# Editing a minibinder against a bacterial YCII-related protein

A tryptophan set among methionines on a helix marks the binding site of this target, a bacterial YCII-related domain-containing protein. All structures and binding effects described here came from a structure prediction model, and none was measured in a laboratory.

Target sequence: MKKFMVLYMASGAEFEKMMKNSTPEQQKKGMDAWMKWMNDHKKSIVEGGAPLGKTKRVDAKGASNTKNEVGGYSVVQAESHDAAAKLFGKEHPHLQMPGAWVEILEVMPVPGM

Starting minibinder, 69 residues: RRFSFFFQMPAAQIALALEAGGGDEALERLERVAESGDEEELRELLEELDRSVDDPNLKELLRSMLRMF

Computed backbone of the complex, before any changes:
């Protein structure tokens, strides 16, 4: 099994409008879809993850407030990068939103110590 | 007052933990709050759950969500 960092990406005005305009029914439906996805893939989920908030950038010149497209994360395990990608079908609640996608990065093992 | 789509993911994790632990009444309340989308009701429910549950993993998840308010 290989480990993968999953970043829940979101961008654009349409995504922001959907977040502001969601109905109570859509909120419940989204929670139910997350429950189903997590239950269906419980063996593959290493960490259920969390939403991610404001971004502070630190470089050689100091700290500043910034933005990026990352809105949350999970950690999964799978046999391959392609197998990890298949965990995120069209039924995944994040992928049903306009302006949303996921990025799946292999967590590389640290060689020896 | 509506909680964001990103709260749906941790709310689902809490719901699954409550379901596994036999917390049917608390689960029903969480589902109603999710349907209403009321941030104040969600915060109040999470605070009540934090006081009543003993599972340290569930407590940490609840506290993690409370920090987002």
């Amino acid at each position: 099994m290989k480990k993968f960092m999953v970043l829940y990406m979101a961008s654009g005005a349409e995504f922001e409008k959907m977040m502001k305009n969601s109905t109570p029914e859509q909120q419940k439906k989204g929670m139910d879809a997350w429950m189903k996805w997590m239950n269906d893939h419980k063996k593959s989920i290493v960490e259920g993850g969390a939403p991610l908030g404001k971004t502070k950038r630190v470089d050689a010149k100091g700290a500043s407030n910034t933005k990026n497209e990352v809105g949350g994360y999970s950690v999964v395990q799978a046999e391959s990068h392609d197998a990890a990608a298949k965990l995120f079908g069209k039924e995944h609640p994040h992928l049903q939103m306009p302006g949303a996608w996921v990025e799946i990065l292999e967590v590389m093992p640290v060689p020896g110590m | 007052r509506r909680f964001s789509f990103f709260f749906q993911m941790p709310a689902a994790q809490i719901a699954l933990a409550l379901e596994a632990g036999g917390g049917d009444e608390a689960l029903e309340r969480l589902e109603r709050v999710a349907e209403s989308g009321d941030e104040e009701e969600l915060r109040e429910l999470l605070e009540e759950l934090d006081r009543s549950v003993d599972d340290p993993n569930l407590k940490e998840l609840l506290r993690s969500m409370l920090r987002m308010f």

The binder's first helix lay against that tryptophan, target W34, and the target loop running from G48 to P51. Its N-terminal loop and second helix made further contacts. Each variant was built from and compared with the template, meaning the best design up to that point.

## Q13->N

Binder Q13, in the first helix, rested against target M38 and G48 and hydrogen-bonded to the backbone of G49. Shortening it to asparagine was predicted to weaken binding. The variant could not be placed reliably on the target, perhaps because the shorter amide fitted less well against that loop.

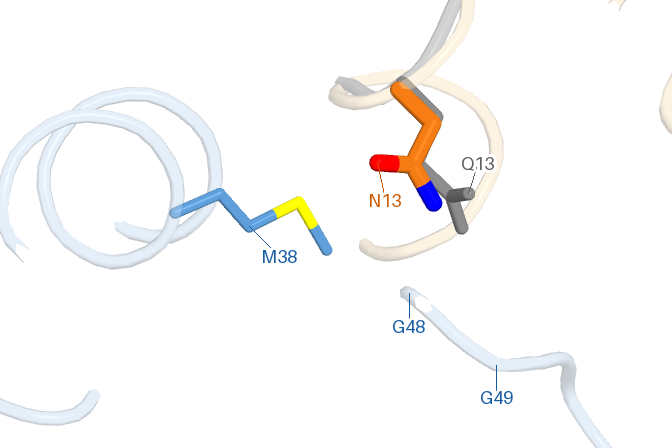
Binder Q13->N near target M38, G48 and G49, with the old side chain gray, the new one orange and target residues blue. The close-ups each come from a single predicted structure, whose polar contacts are dashed; the description keeps to bonds found in a majority of the models.

## A12->L and S36->D

Binder A12, in the first helix, sat against target W34 and M35, while S36 in the second helix grazed target P24. Computed binding went down sharply, and no dependable pose emerged. Leucine may have been too large for the space, although the added negative charge was not tested separately.

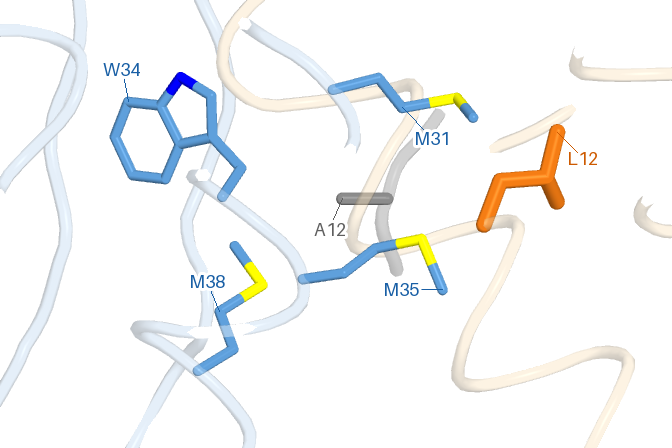
Binder A12->L with target M31, W34, M35 and M38, the variant overlaid on the template's pose.

## A15->V and A34->Y

Binder A15 in the first helix touched target M35, and binder A34 in the second touched target M31. Enlarging both was disfavored by the calculation. The pose became uncertain, so crowding at either position was only a possible explanation.

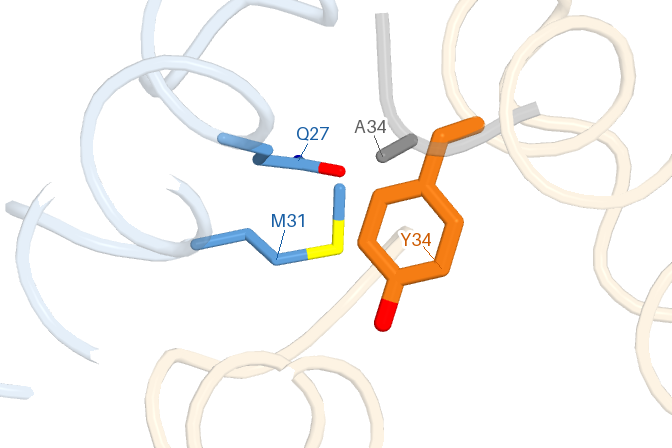
Binder A34->Y beside target Q27 and M31.

## F3->Y and S36->M

Binder F3, in the N-terminal loop, hydrogen-bonded through its backbone to target Q27, and binder S36 only brushed target P24. Predicted binding stayed about level, and the template was kept. Y3 retained the bond and also leaned on target Q27, while M36 remained marginal. Both side chains probably mattered little at the edge of the site.

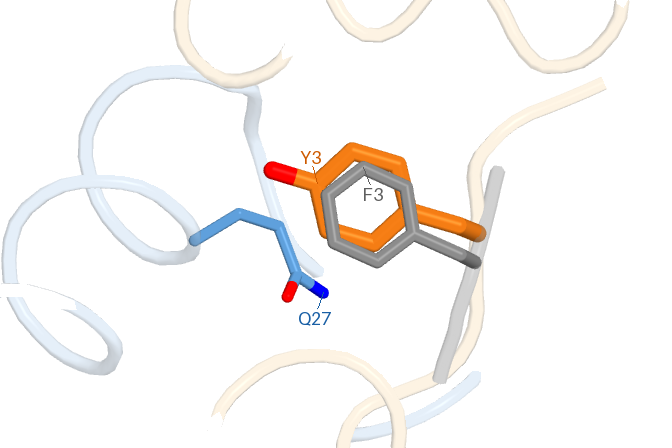
Binder F3->Y beside target Q27.

## F6->G and Q8->M

The binder's loop residue F6 contacted target F15, P51, G71 and H94. Binder Q8, in the first helix, hydrogen-bonded to target Q27 and lay against G30. The calculation showed no clear preference, so neither edit was adopted here. G6 just skimmed target M19 and P51, and M8 lay against target Q27 and M31. New contacts from binder R2 to target P24 and binder F5 to target G30 may have helped offset the missing ring.

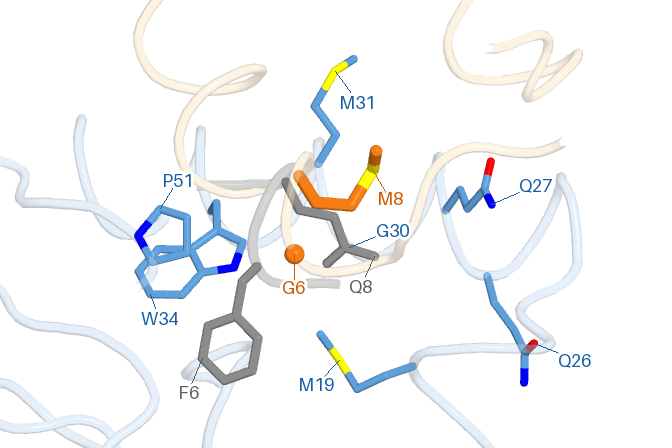
Binder Q8->M and F6->G amid target M19, Q27, G30, M31 and P51.

## F6->G and Q8->A

This variant also removed the binder's F6 ring from target F15, P51, G71 and H94, but put alanine where binder Q8 had met target Q27 and G30. It was expected to be a stronger binder and became the template. A8 settled against target G30 and M31, and the loop gained the same contacts as before.

Only position 8 distinguished this variant from the previous one, so alanine was preferred to methionine alongside G6. Target G30 has no side chain, and a small partner plausibly let the helices approach closely.

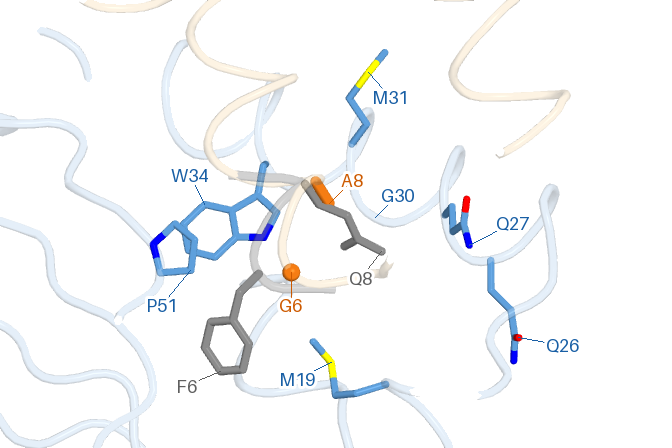
Binder Q8->A and F6->G amid target M19, Q27, G30, M31 and P51.

## E35->A

Binder E35, in the second helix, lay against target K28. Replacing it with alanine left computed binding essentially unchanged, and the template stood. A35 still touched the lysine, suggesting that the negative charge had added little.

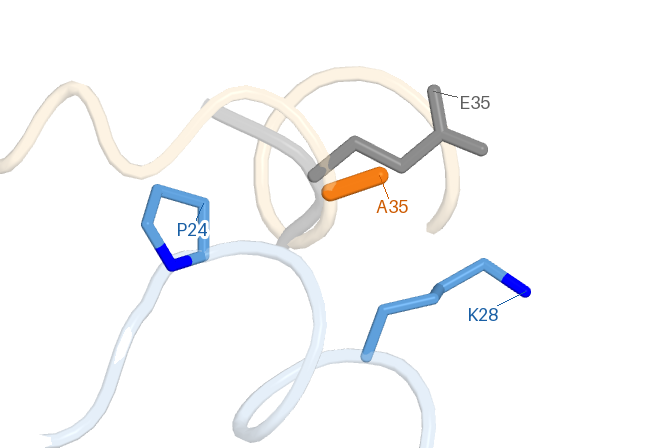
Binder E35->A near target P24 and K28.

## F5->Y and Q13->N

In the template, binder F5 touched target M19, Q26, G30 and M97, while binder Q13 met target M38, G48 and the G49 backbone. Together the edits were expected to reduce affinity. Y5 held on to target G30 and M97 only. N13 kept target M38 and the hydrogen bond but lost G48. Given its earlier result alone, asparagine was the likelier cause.

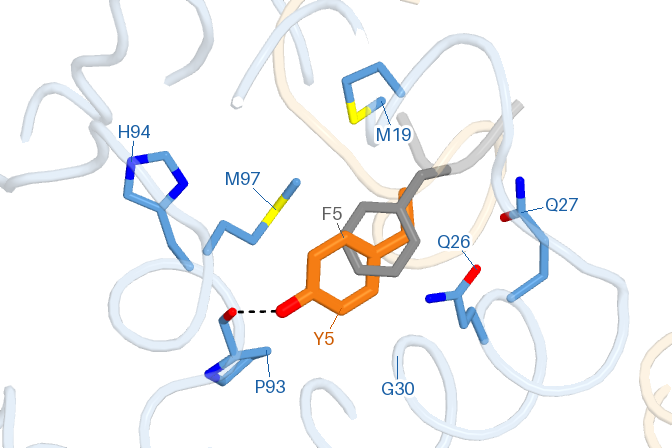
Binder F5->Y with target residues including M19, Q26, G30 and M97.

## Q13->N and L16->V

Binder Q13 spanned target M38 and the G48–G49 loop, and binder L16, a helical turn along, covered target M35 and M38. Shortening both was predicted to weaken binding greatly. No trustworthy pose was obtained. Trimming neighbors that shared target M38 may have loosened that stretch of helix, but valine's own effect was not isolated.

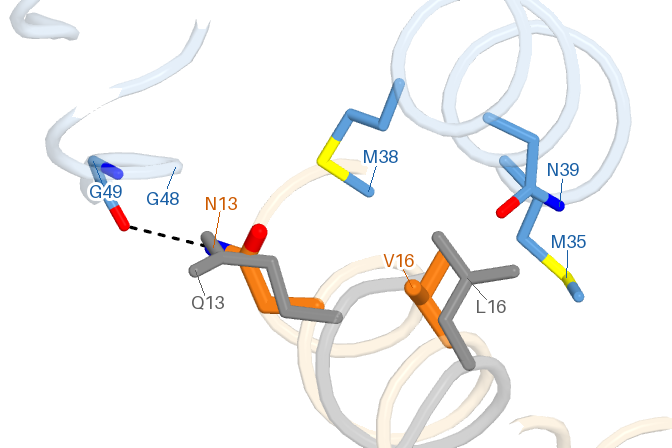
Binder Q13->N and L16->V facing target M35, M38, N39, G48 and G49.

## M9->V and Q13->S

Binder M9 reached from the first helix to target Y8, W34, G49 and A50, beside binder Q13 on target M38, G48 and G49. This pair was strongly disfavored by the calculation, which found no convincing placement. Valine and serine probably lacked the length to bridge the target's helix and loop.

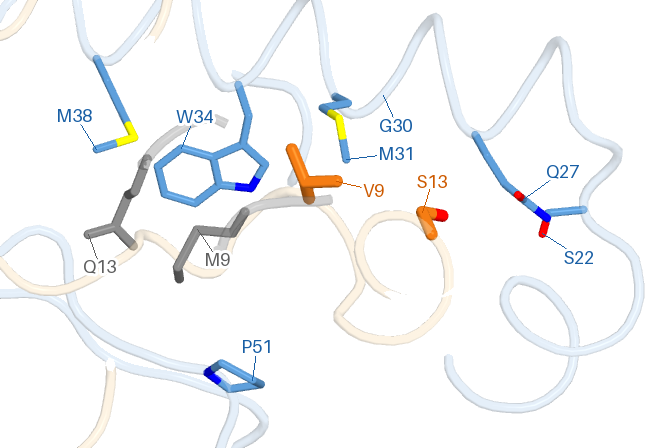
Binder M9->V and Q13->S with target residues including M31, W34, M38 and P51.

## F3->H and F5->Y

Binder F3 made its backbone bond to target Q27, and binder F5 lay on target M19, Q26, G30 and M97. Expected affinity hardly moved, and the template was retained. H3 had no consistent contact, binder R2 left target P24, and Y5 shifted to target F15 and H94. The loop seemed able to adopt different arrangements of similar value.

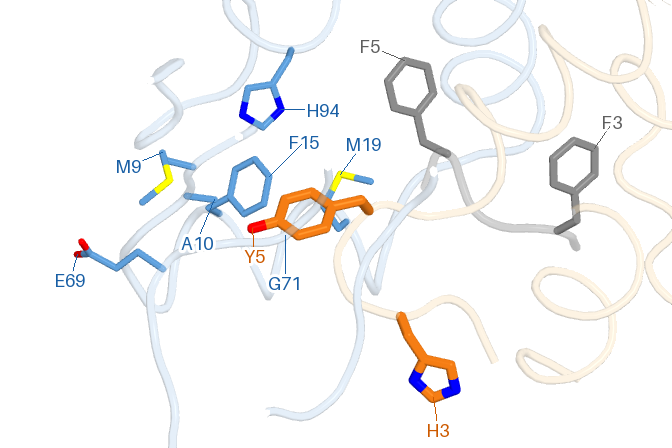
Binder F5->Y and F3->H near target F15, M19, G71 and H94, the template overlaid on the variant's pose.

## A34->V

In the template, binder A34 made only glancing contact with target P24, Q27, K28 and M31. With valine, computed binding went up substantially, and the edit was carried forward. V34 packed against target K28 and M31, while binder F5 moved from target G30 and M97 to F15, G71 and H94. The extra methyl groups likely filled a shallow gap, one that the earlier tyrosine may have overfilled.

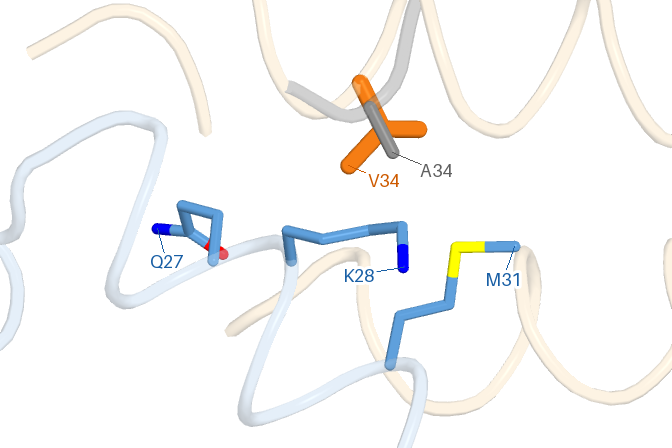
Binder A34->V beside target Q27, K28 and M31.

## L16->V and E31->K

Binder L16 covered target M35 and M38. Binder E31, in the second helix, touched target K28 and sat near the similarly negative target D32. The pair was predicted to strengthen binding, and both edits entered the template.

V16 kept both methionine contacts, and K31 lay along target K28 and M35. Binder E19 gained a hydrogen bond to target N39, while binder M9 lost target Y8. Relief of charge repulsion was a plausible reason, though neither edit was tested alone. Valine at 16 was evidently acceptable in this setting, with Q13 intact.

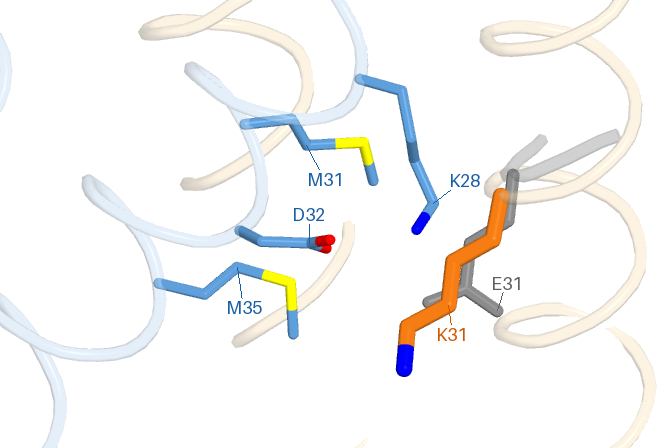
Binder E31->K near target K28, M31, D32 and M35.

## V16->T

Binder V16 rested on target M35 and M38. The threonine variant was expected to be a weaker binder. T16 only skimmed target M35, M38 and N39, and binder K31 lost target M35. Since threonine resembles valine in shape, its hydroxyl probably suited this nonpolar patch less well than a methyl group.

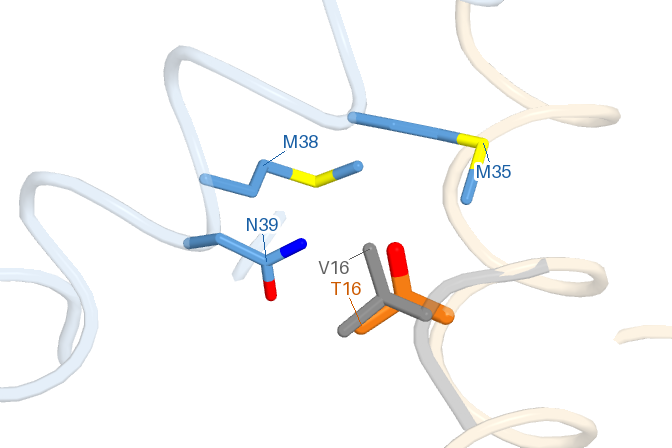
Binder V16->T facing target M35, M38 and N39.

## M9->Q

Binder M9 lay among target W34, G49 and A50. Glutamine made little difference to computed binding and was not adopted. Q9 kept target W34 and A50 and hydrogen-bonded to the backbones of G48 and Y73. Elsewhere, binder F3 and F7 gained target P24 and Q27 respectively, while binder F5 lost target F15 and G71. The new bonds may only have repaid the cost of taking an amide out of water.

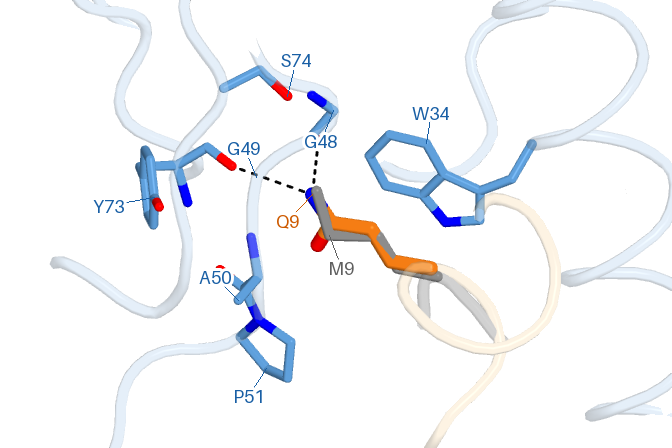
Binder M9->Q among target W34, G48, G49, A50 and Y73.

## F5->Q

The ring of binder F5 contacted target F15, G71 and H94. Predicted affinity was about the same without it, and the template did not change. Q5 merely brushed target M19, which suggested that the aromatic contacts of this shifting loop contributed little.

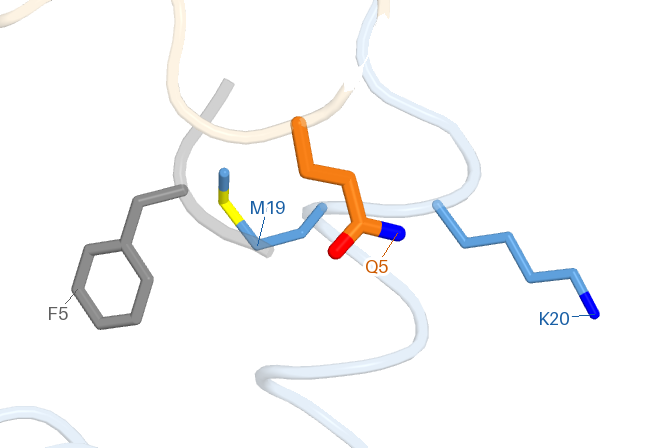
Binder F5->Q near target M19 and K20, the template overlaid on the variant's pose.

## A8->G and K31->R

Binder A8 sat on target G30, and binder K31 lay along target K28 and M35. Computed binding went down. R31 formed a salt bridge with target D32 and touched K28 and M31, but G8 scarcely met the target. Binder V34 lost target M31, while binder M9 and L27 gained target Y8 and M35 respectively. Glycine's lost packing and poor helix propensity may have outweighed the salt bridge, although arginine could also have contributed.

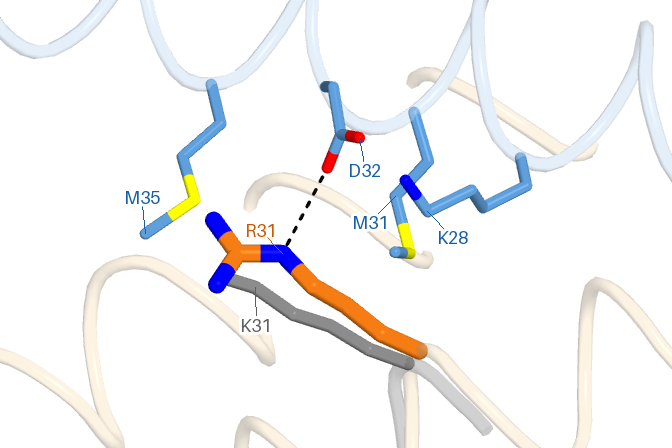
Binder K31->R near target K28, M31, D32 and M35.

## A12->R

Binder A12 was enclosed by target M31, W34, M35 and M38. Arginine was expected to reduce affinity severely, and the binder had no reliable pose. As the earlier leucine had suggested, this hollow probably had little room beyond a methyl group, and burying a charge would have added to the cost.

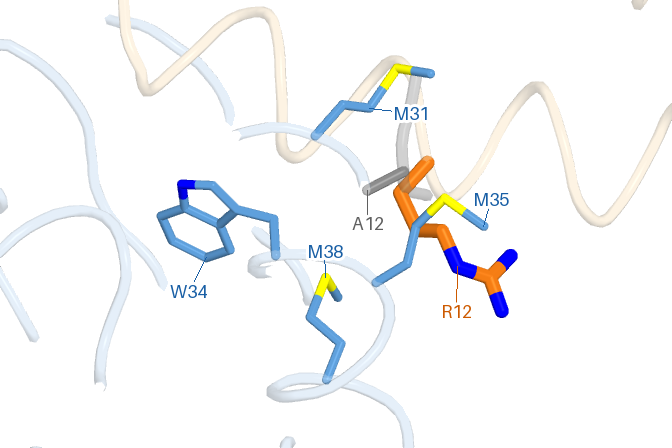
Binder A12->R with target M31, W34, M35 and M38.

## A8->F and A11->F

In the first helix, binder A8 touched target G30 and binder A11 touched target M31. Adding both rings was heavily disfavored by the calculation. F8 lay on target Q27, F11 stayed on target M31, and binder M9 and K31 gained target Y8 and M31 respectively. However, binder F5, A12 and V16 lost target G71, M31 and M38 in turn. One or both rings may have wedged the helix out of its close fit.

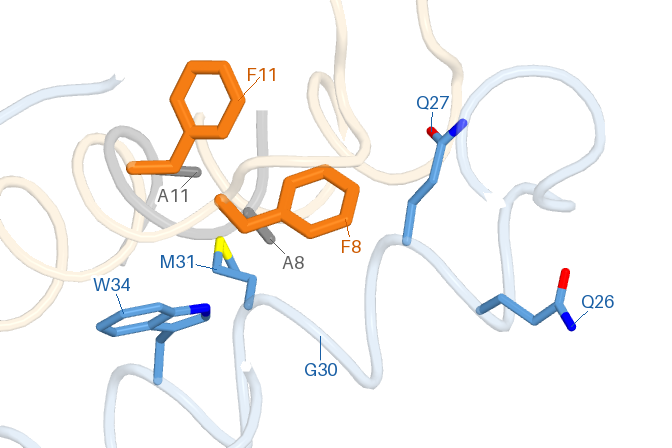
Binder A8->F and A11->F near target Q26, Q27, G30, M31 and W34.

## The final design

The best design combined F6->G, Q8->A, L16->V, E31->K and A34->V. It was expected to be a much stronger binder than the start, and its interface was predicted with confidence.

Final sequence: RRFSFGFAMPAAQIAVALEAGGGDEALERLKRVVESGDEEELRELLEELDRSVDDPNLKELLRSMLRMF

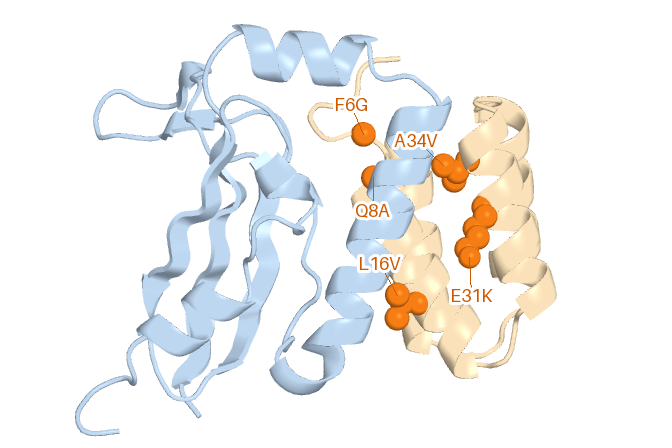
The final complex, with the target pale blue, the binder pale orange and side chains that differ from the start as orange spheres.

## What this target wants from a binder

The predictions favored a helix lying close against target W34 and its neighbors M31, M35 and M38. That meant alanine at binder position 12 and, on evidence from paired edits, small side chains at 8, 11 and 15. Glutamine was preferred at 13, where it reached the target's G49 backbone. Position 9 accepted methionine or glutamine, and position 16 did better with nonpolar valine than with threonine.

On the binder's second helix, valine at 34 gave the clearest predicted gain, against target K28 and M31. Lysine at 31, near target D32, was favored over glutamate when introduced together with V16. Binder positions 3, 5 and 35 tolerated change.

The calculations argued against bulk on the first helix's alanine face, a shorter side chain at 13 and a polar one at 16. Added hydrogen bonds or a salt bridge did not guarantee a predicted gain, and close nonpolar fit appeared to be the better guide.